Biochemist: The target is a bacterial toxin, or possibly one domain of it: MIYRANKPEEAIKSQINKEKHGIDFVDAQNLWRDENALIIPANIVDEEIRYALISKFQNKCYIAIFTLRSDIYRIISVRRCRKNEEKNYEKDNGPRV

The starting nanobody, numbered sequentially along its chain, is: DVQLVESGGGLVQAGGSLRLSCAASGFTFSSRAMYWGRQAPGKGREWVSGISRNSDSTAYASSVKGRFTISRDNAKNTLYLQMNNLKPEDTALYYCVKFRFRTVAVELFLKLPSYWGQGTQVTVSS

Modelled complex:
Amino acid sequence: MIYRANKPEEAIKSQINKEKHGIDFVDAQNLWRDENALIIPANIVDEEIRYALISKFQNKCYIAIFTLRSDIYRIISVRRCRKNEEKNYEKDNGPRV
Amino acid sequence: DVQLVESGGGLVQAGGSLRLSCAASGFTFSSRAMYWGRQAPGKGREWVSGISRNSDSTAYASSVKGRFTISRDNAKNTLYLQMNNLKPEDTALYYCVKFRFRTVAVELFLKLPSYWGQGTQVTVSS
């Protein structure tokens, strides 16, 4: 379950993200469909573990920051990949402890 | 249809060895990191080991590191787990695991949608 658009505060965040980064959270759900995507740890913020999804949609690389709450992926932000993040998508990344 | 078929389990004395195999089909095996998981009696599932798609990177749970070796043969679509110096606490049903994604962080092993085989039983007697 990825993002629930029927909550008003989530719809506002999604629109802000579209204005800043050119993608809303509805379209960002397609990033979870890329079978070549990477999911890696990100920084802890406010005692909440965050994860990064590095993925492609419509031949563009995006990085989505999200948390996992009660079986729901909560999208925090989505933006285009920087060069090092796109290189990370291209590497043979393996499991790490 | 994704299929993961584990084999090679059995009954073994403590200190012994077993080699597990997982035959994979229904997806491009060489494009995916692959994982072993296990479930001991009365316990939850846990991650055991993982290997990158080209074997350039491997990782192990601390309880098995130095004793278990993960490997793969991409030409045969087969994942392996060599288990040496087996202990009674290694007794478990062992599973071959694939995620929808190419690679996932180990701490998400149980939190993300994944495909698990039927498992192969390993029993280590004292």
């Amino acid at each position: 379950m990825i993002y629930r658009a029927n909550k008003p505060e989530e719809a506002i965040k999604s629109q802000i993200n579209k204005e800043k980064h050119g993608i809303d959270f509805v379209d960002a759900q397609n990033l979870w469909r890329d079978e070549n995507a990477l999911i890696i740890p990100a920084n802890i913020v406010d005692e909440e573990i965050r994860y990064a999804l590095i993925s492609k949609f419509q031949n563009k690389c995006y990085i989505a920051i999200f948390t996992l709450r009660s079986d729901i992926y909560r999208i925090i932000s989505v933006r285009r990949c920087r060069k090092n993040e796109e290189k990370n998508y291209e590497k043979d990344n393996g499991p790490r402890v | 249809d994704v299929q993961l078929v584990e084999s090679g389990g059995g009954l073994v004395q403590a200190g012994g060895s077993l080699r597990l195999s997982c035959a994979a089909s229904g997806f491009t095996f060489s494009s995916r990191a692959m994982y072993w998981g296990r479930q001991a009696p009365g316990k939850g599932r846990e991650w055991v080991s993982g290997i990158s798609r080209n074997s350039d990177s491997t990782a192990y749970a601390s309880s098995v590191k130095g004793r278990f070796t993960i490997s793969r043969d991409n030409a045969k679509n087969t994942l392996y787990l060599q288990m040496n110096n087996l202990k009674p606490e290694d007794t478990a049903l062992y599973y071959c695991v694939k995620f929808r994604f190419r690679t996932v962080a180990v701490e998400l092993f149980l939190k993300l949608p994944s495909y698990w085989g039927q498992g192969t039983q390993v029993t280590v007697s004292s």

Structural biologist: All the structures and binding outcomes here are predictions from modelled complexes, not measurements.

Biochemist: Would you expect D56A to destabilise the binder–target complex?

Structural biologist: No, predicted stability stays about the same. The binder's D56, in CDR2, sits near the target's D92, and alanine removes that pairing of negative charges while making almost no contact itself. Any repulsion seems to cost little, so the starting design remains the template.

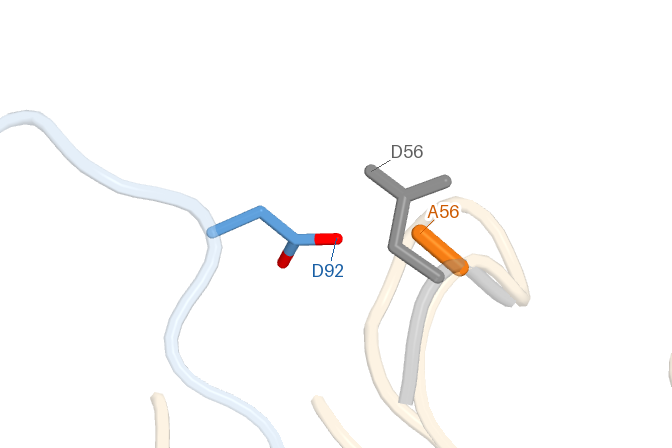
D56A beside target D92, with the old side chain gray, the new one orange and target residues blue. Throughout, dashed lines are the polar contacts of just the one model drawn; a bond that most other predictions lack is treated as absent in the text.

Biochemist: Is T58I favourable or unfavourable for binding?

Structural biologist: Neither; it looks neutral in the model. Neither threonine nor isoleucine at this CDR2 position keeps steady contact with the target, so the extra hydrophobic surface apparently goes unused.

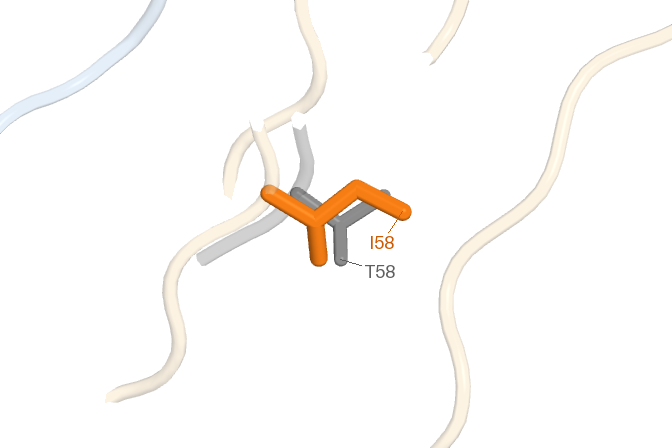
T58I, with no target residue near enough to draw.

Biochemist: Good or bad for binding: K111H?

Structural biologist: Neither, by prediction. In CDR3, histidine keeps lysine's packing against target L68 and adds hydrogen bonds to target D71 and, through its backbone, Y73. Binder T103 meanwhile loses contact with target G94. The new bonds bring no net gain, and the template stands.

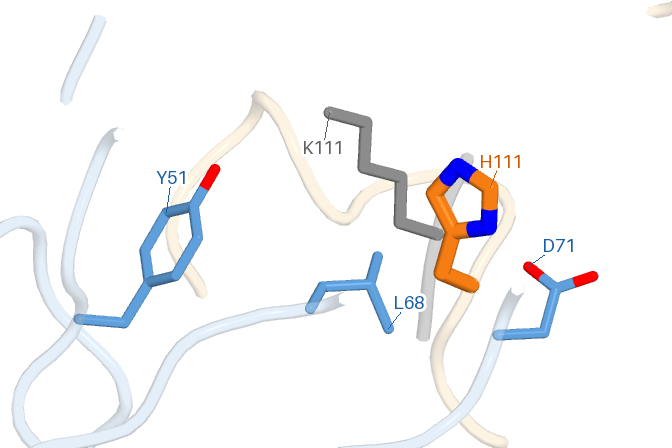
K111H with target Y51, L68 and D71.

Biochemist: In the model, does G50N+S52P+R100L tighten or loosen the complex?

Structural biologist: Neither; it comes out much the same. In CDR2, position 50 only grazes target P95 either way, while proline trades serine's hydrogen bond to target D92 for packing on N93. Binder R53 and N54 lose their backbone bonds to D92, and leucine at 100 in CDR3 gives up a bond to target W32's backbone. Those bonds look dispensable or compensated.

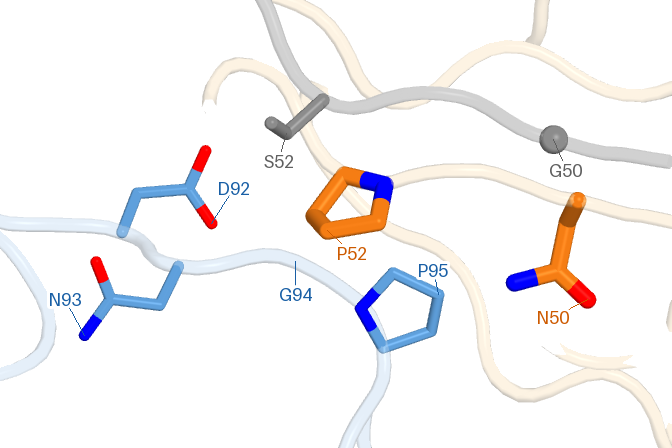
S52P and G50N with target D92, N93, G94 and P95.

Biochemist: For binding, is V104S an upgrade or a downgrade?

Structural biologist: A predicted upgrade, and the new template. Valine in CDR3 hardly reaches target I39, whereas serine packs against target R96. The interface also shifts: binder S57 bonds to target P95's backbone, and binder R100 and F101 gain packing on target E35 and D34, respectively. Binder R32 loses its salt bridge to E35, and S52 its bond to D92. A smaller, unbranched side chain may let the loop settle better.

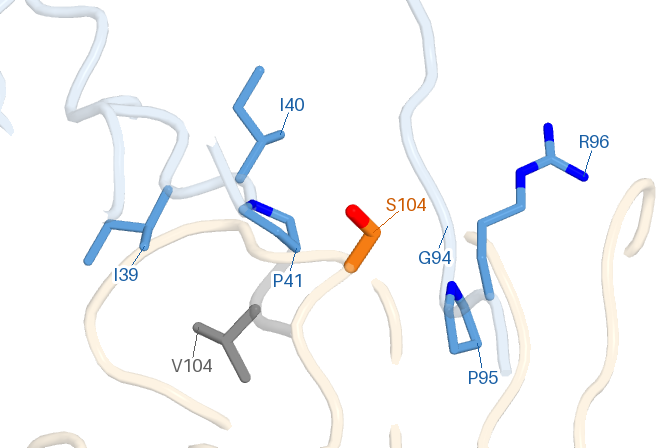
V104S with target I39, I40, P41 and R96, the old binder laid onto the new pose.

Biochemist: Would you expect R32L+N54Q+D56H to destabilise the complex?

Structural biologist: Yes, it is predicted to be greatly destabilised, with no reliable placement of the binder. In the template, CDR1's R32 hydrogen-bonds to the backbone of target E35, which a leucine side chain cannot do, while binder N54 and D56 contribute little. R32L is a plausible culprit, but I cannot separate the three.

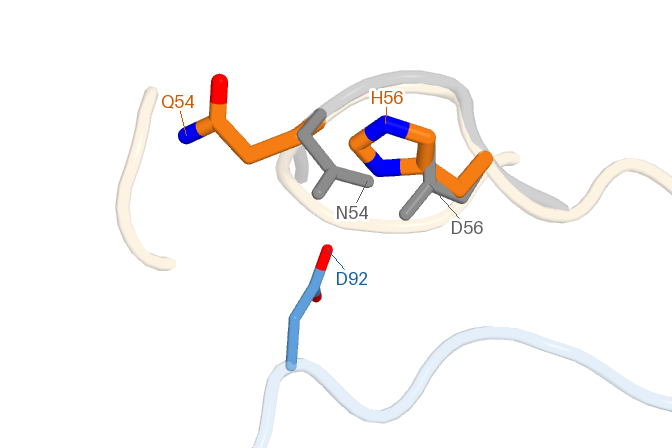
D56H and N54Q superposed near target D92.

Biochemist: Is S52N+S57Y+R100N favourable or unfavourable?

Structural biologist: Unfavourable in the model. Asparagine at 52 gains packing on target G94, but tyrosine at 57 replaces the hydrogen bond to target P95 with packing, and asparagine at 100 loses the salt bridge to target E35. CDR3 picks up contacts with target Y51 and L53, which perhaps cannot repay those polar losses.

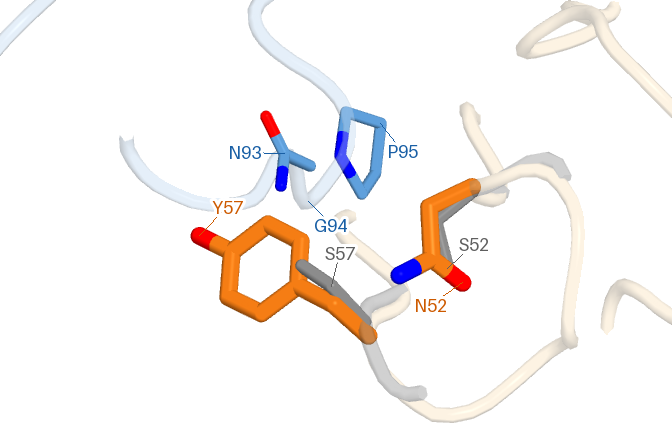
S52N and S57Y with target N93, G94 and P95, the old binder laid onto the new pose.

Biochemist: Good or bad for binding: S57R+T103V+S104V?

Structural biologist: Bad, the prediction says. Arginine at 57 rests on target G94 without bonding to P95, and valine at 103 lacks the hydroxyl that bonds to target I39's backbone. Valine at 104 actually packs widely, against target L38, I40, N93 and R96, and forms a backbone bond with R96. More contact need not make a better design.

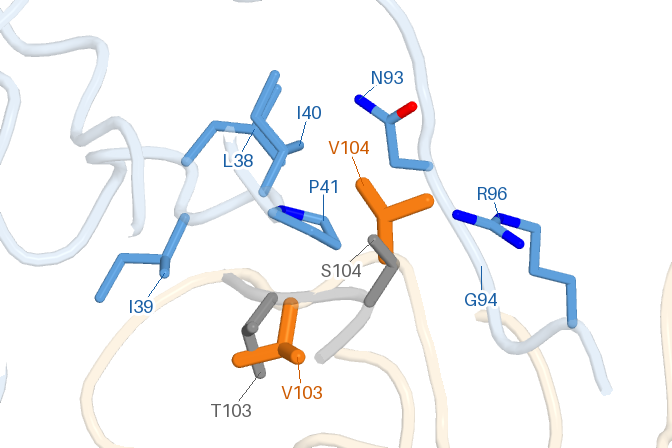
S104V and T103V with target L38, I39, I40, N93 and R96.

Biochemist: Does I51L+S52Y+N54K tighten or loosen the modelled complex?

Structural biologist: It loosens it. In CDR2, leucine makes no steady contact, tyrosine lies against target G94 and P95, and lysine against target D92. However, binder S57 loses its bond to P95, and binder R100 and F101 lose some packing. The added bulk may nudge the binder out of position.

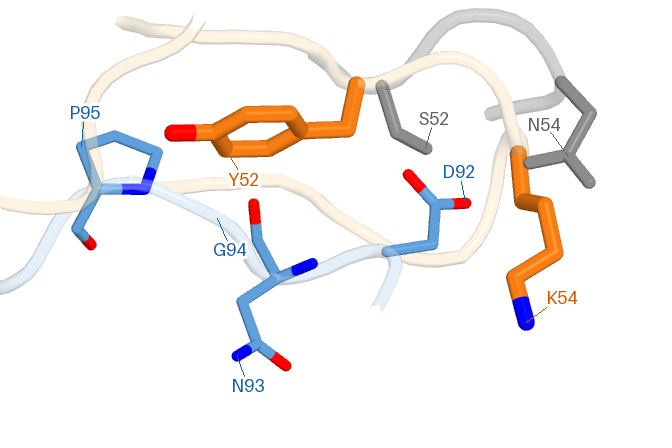
S52Y and N54K with target D92, G94 and P95, the old binder laid onto the new pose.

Biochemist: Is S104V+A105S+K111I an upgrade or a downgrade?

Structural biologist: A large predicted downgrade. Binder positions 104 and 105 lose their packing on target R96 and P41, respectively, while isoleucine at 111 still meets target L68. Binder R32 regains its salt bridge to target E35, but S57's bond to target P95 goes. This partly undoes the V104S rearrangement, though the other substitutions may share the cost.

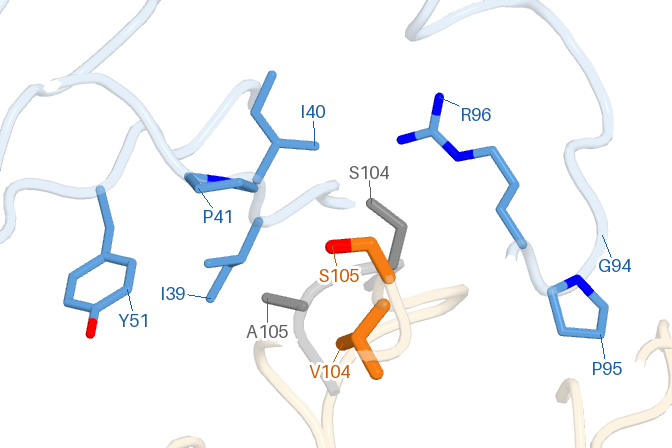
S104V and A105S with target I39, P41 and R96.

Biochemist: Would you expect I51V+N54D+F101L to destabilise the complex?

Structural biologist: No, computed stability hardly moves. Position 51 stays marginal, and aspartate at 54 brings a like charge near target D92. Phenylalanine at 101 covers target W32, D34, A37 and I39, whereas leucine keeps only W32. The contacts don't explain why that loss is tolerated. The V104S mutant remains the template.

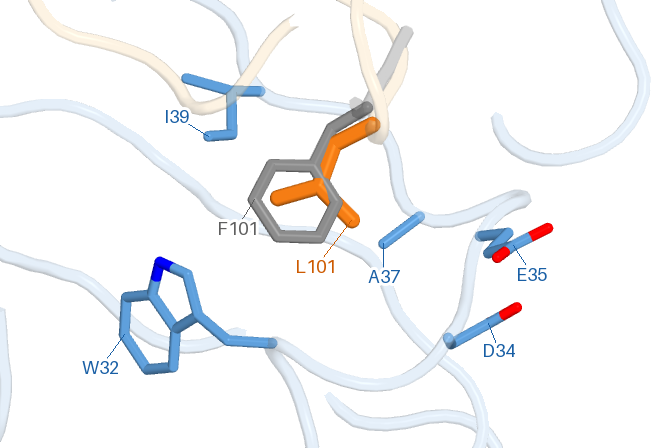
F101L with target W32, D34, A37 and I39.

Biochemist: Is F101Y+T103I+V106I favourable or unfavourable?

Structural biologist: Favourable by prediction, so all three CDR3 substitutions join the template. Tyrosine keeps phenylalanine's packing and adds a hydrogen bond to target W32's backbone. Isoleucine at 103 loses threonine's bond to target I39, but binder S104 now bonds to I39's backbone through both its own backbone and its hydroxyl, and packs on I40. Isoleucine at 106 gains packing and a backbone bond with target R96. The loop seems better fitted to the target's strand, though no single substitution can claim the credit.

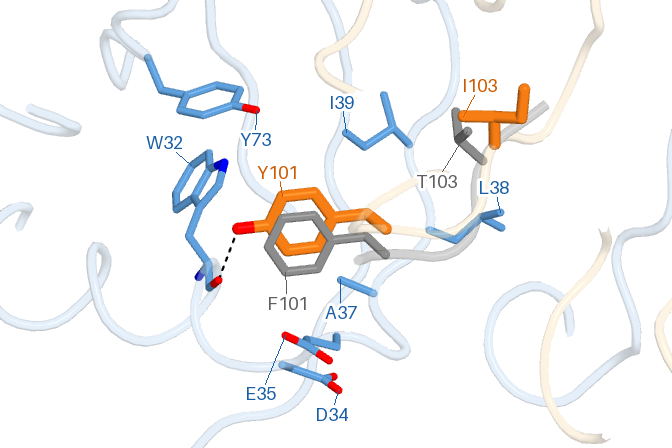
F101Y and T103I with target W32, D34, A37, L38 and I39.

Biochemist: Good or bad for binding: S104T?

Structural biologist: Bad, in the model. Threonine packs on target N93 and loses serine's bonds to I39 and packing on I40. Binder E107 and L108 also slip off target P41, although A105 gains contact there. A hydroxyl alone is not enough: threonine branches at the beta carbon, like valine, and that shape probably fits poorly here.

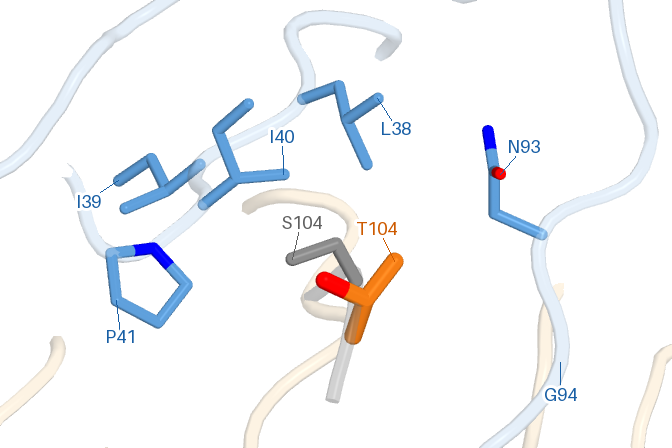
S104T with target I39, I40, P41 and N93.

Biochemist: Does R102Q+I106E+K111M tighten or loosen the modelled complex?

Structural biologist: It loosens it sharply, leaving no trustworthy binding arrangement. The template's R102 bonds to the backbones of target N36, Y89 and K91, a network that the shorter, neutral glutamine is unlikely to reproduce. Binder I106 packs on target R96, while K111 is by now peripheral. I suspect position 102 or 106, but neither is isolated.

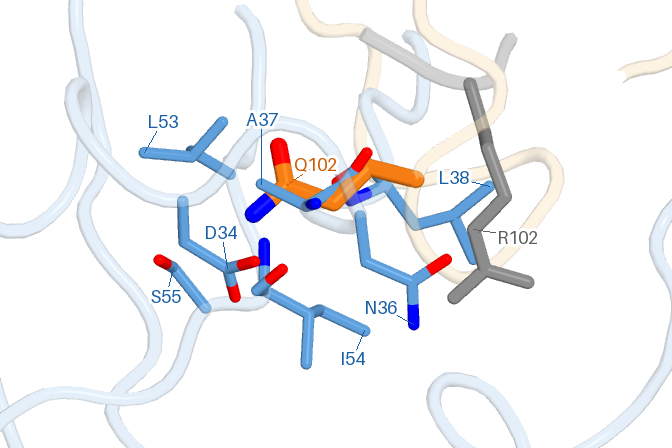
R102Q superposed near target N36, A37 and L38.

Biochemist: Is S52R+S57A+R102K an upgrade or a downgrade?

Structural biologist: A predicted downgrade. Arginine at 52 gains a salt bridge with target D92 and packs along that loop. But alanine at 57 cannot bond to target P95, and lysine at 102 keeps most of arginine's contacts while missing target K91. Those lost backbone-directed bonds may outweigh the new charge pair.

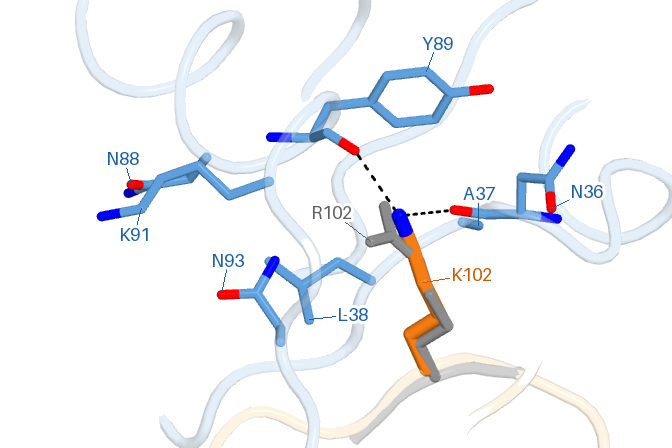
R102K with target N36, A37, L38, Y89 and K91.

Biochemist: Would you expect R53I+Y101P+I106F to destabilise the complex?

Structural biologist: Yes, severely; the prediction cannot settle on a bound position. Isoleucine at 53 cannot keep the salt bridge to target D92, proline at 101 removes the ring lying against target W32 and constrains the backbone, and phenylalanine at 106 adds bulk beside target R96. Any of these could contribute.

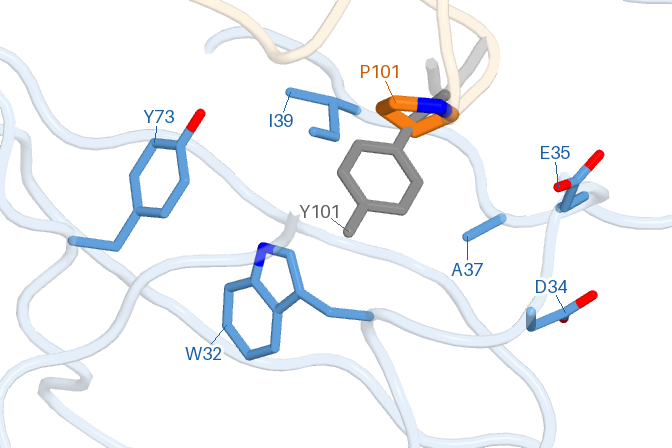
Y101P with target W32, D34, A37 and I39.

Biochemist: Is R32F+Y101F+L112I favourable or unfavourable?

Structural biologist: Unfavourable, as modelled. Phenylalanine at 32 packs on target E35, which arginine only brushes in this template, and isoleucine at 112 preserves contact with target I39 and Y51. Phenylalanine at 101 loses the bond to target W32 and the contact with D34. That is the clearest loss, suggesting the tyrosine hydroxyl helps without proving it.

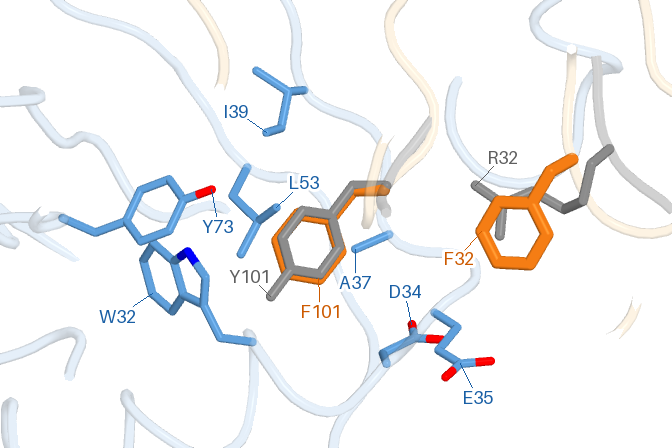
Y101F and R32F with target W32, D34, E35, A37 and I39.

Biochemist: Good or bad for binding: R100K+Y101L+I106P?

Structural biologist: Very bad, by prediction. Position 100 stays marginal. Leucine at 101 retains packing on target W32 and I39 but no hydrogen bond. Proline at 106, which has no backbone NH, still touches target R96 but loses the backbone bond. Binder S104 also loses its side-chain bond to I39. Since an earlier mutant tolerates leucine at 101, the proline or the combination may be responsible.

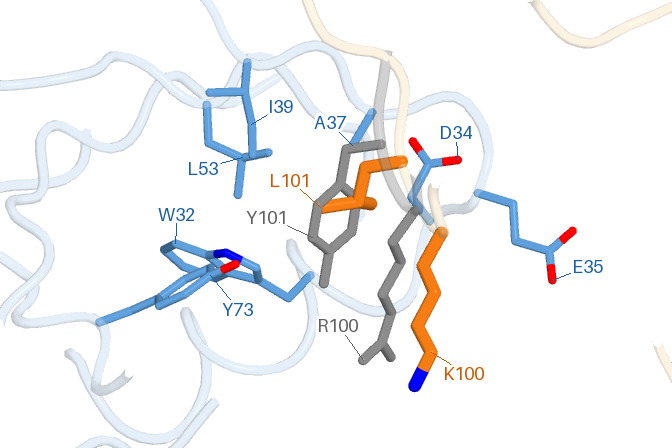
Y101L and R100K with target W32, E35 and I39.

Biochemist: Does N54D tighten or loosen the modelled complex?

Structural biologist: Neither; it is essentially unchanged, and the template stays. Asparagine at 54 scarcely meets target D92, and aspartate puts a like charge nearby without evident penalty. As at position 56, solvent exposure may soften the repulsion.

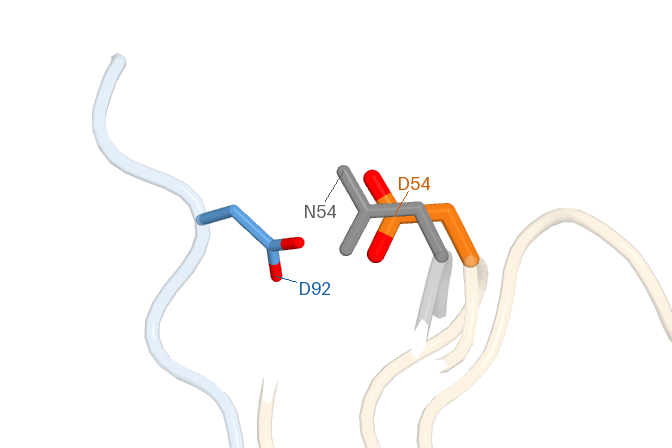
N54D beside target D92.

Biochemist: Which design comes out best overall?

Structural biologist: The one carrying F101Y+T103I+V104S+V106I, predicted to bind far better than the start, with a confidently modelled interface: DVQLVESGGGLVQAGGSLRLSCAASGFTFSSRAMYWGRQAPGKGREWVSGISRNSDSTAYASSVKGRFTISRDNAKNTLYLQMNNLKPEDTALYYCVKFRYRISAIELFLKLPSYWGQGTQVTVSS

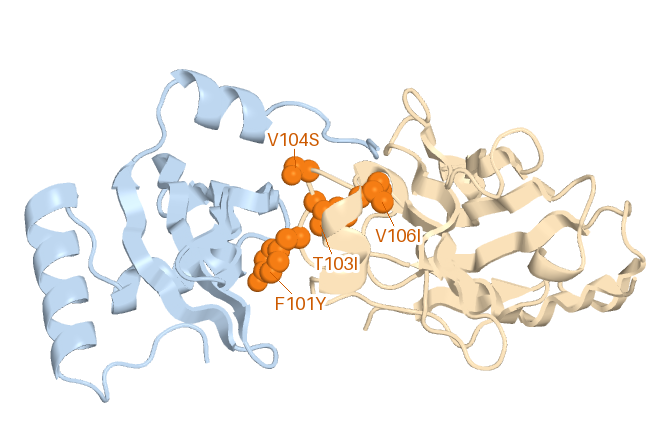
The final complex, with the target pale blue, the binder pale orange and side chains that differ from the start as orange spheres.

Biochemist: So what does this target want from a binder?

Structural biologist: The predictions favour a CDR3 that hydrogen-bonds along the target's backbone around A37 and I39. They favour small, unbranched serine at binder position 104, the only gain traced to a single substitution. Tyrosine at 101 covers the patch around target W32, arginine at 102 reaches several backbone groups, and isoleucine at 106 meets target R96. Leucines at 108 and 112 cover target I39 and Y51. Along the target's tail, binder R53 pairs with D92, S57 bonds to P95, and A59 and framework W47 pack on P95 and V97, respectively.

The models argue against beta-branching at 104 and, less certainly because those substitutions come in groups, against replacing R102 or S57 and putting proline at 101 or 106. Single substitutions at 54, 56, 58 and 111 make little predicted difference. Extra packing or a new salt bridge is not expected to pay when it comes at the expense of the hydrogen bonds to the target's backbone.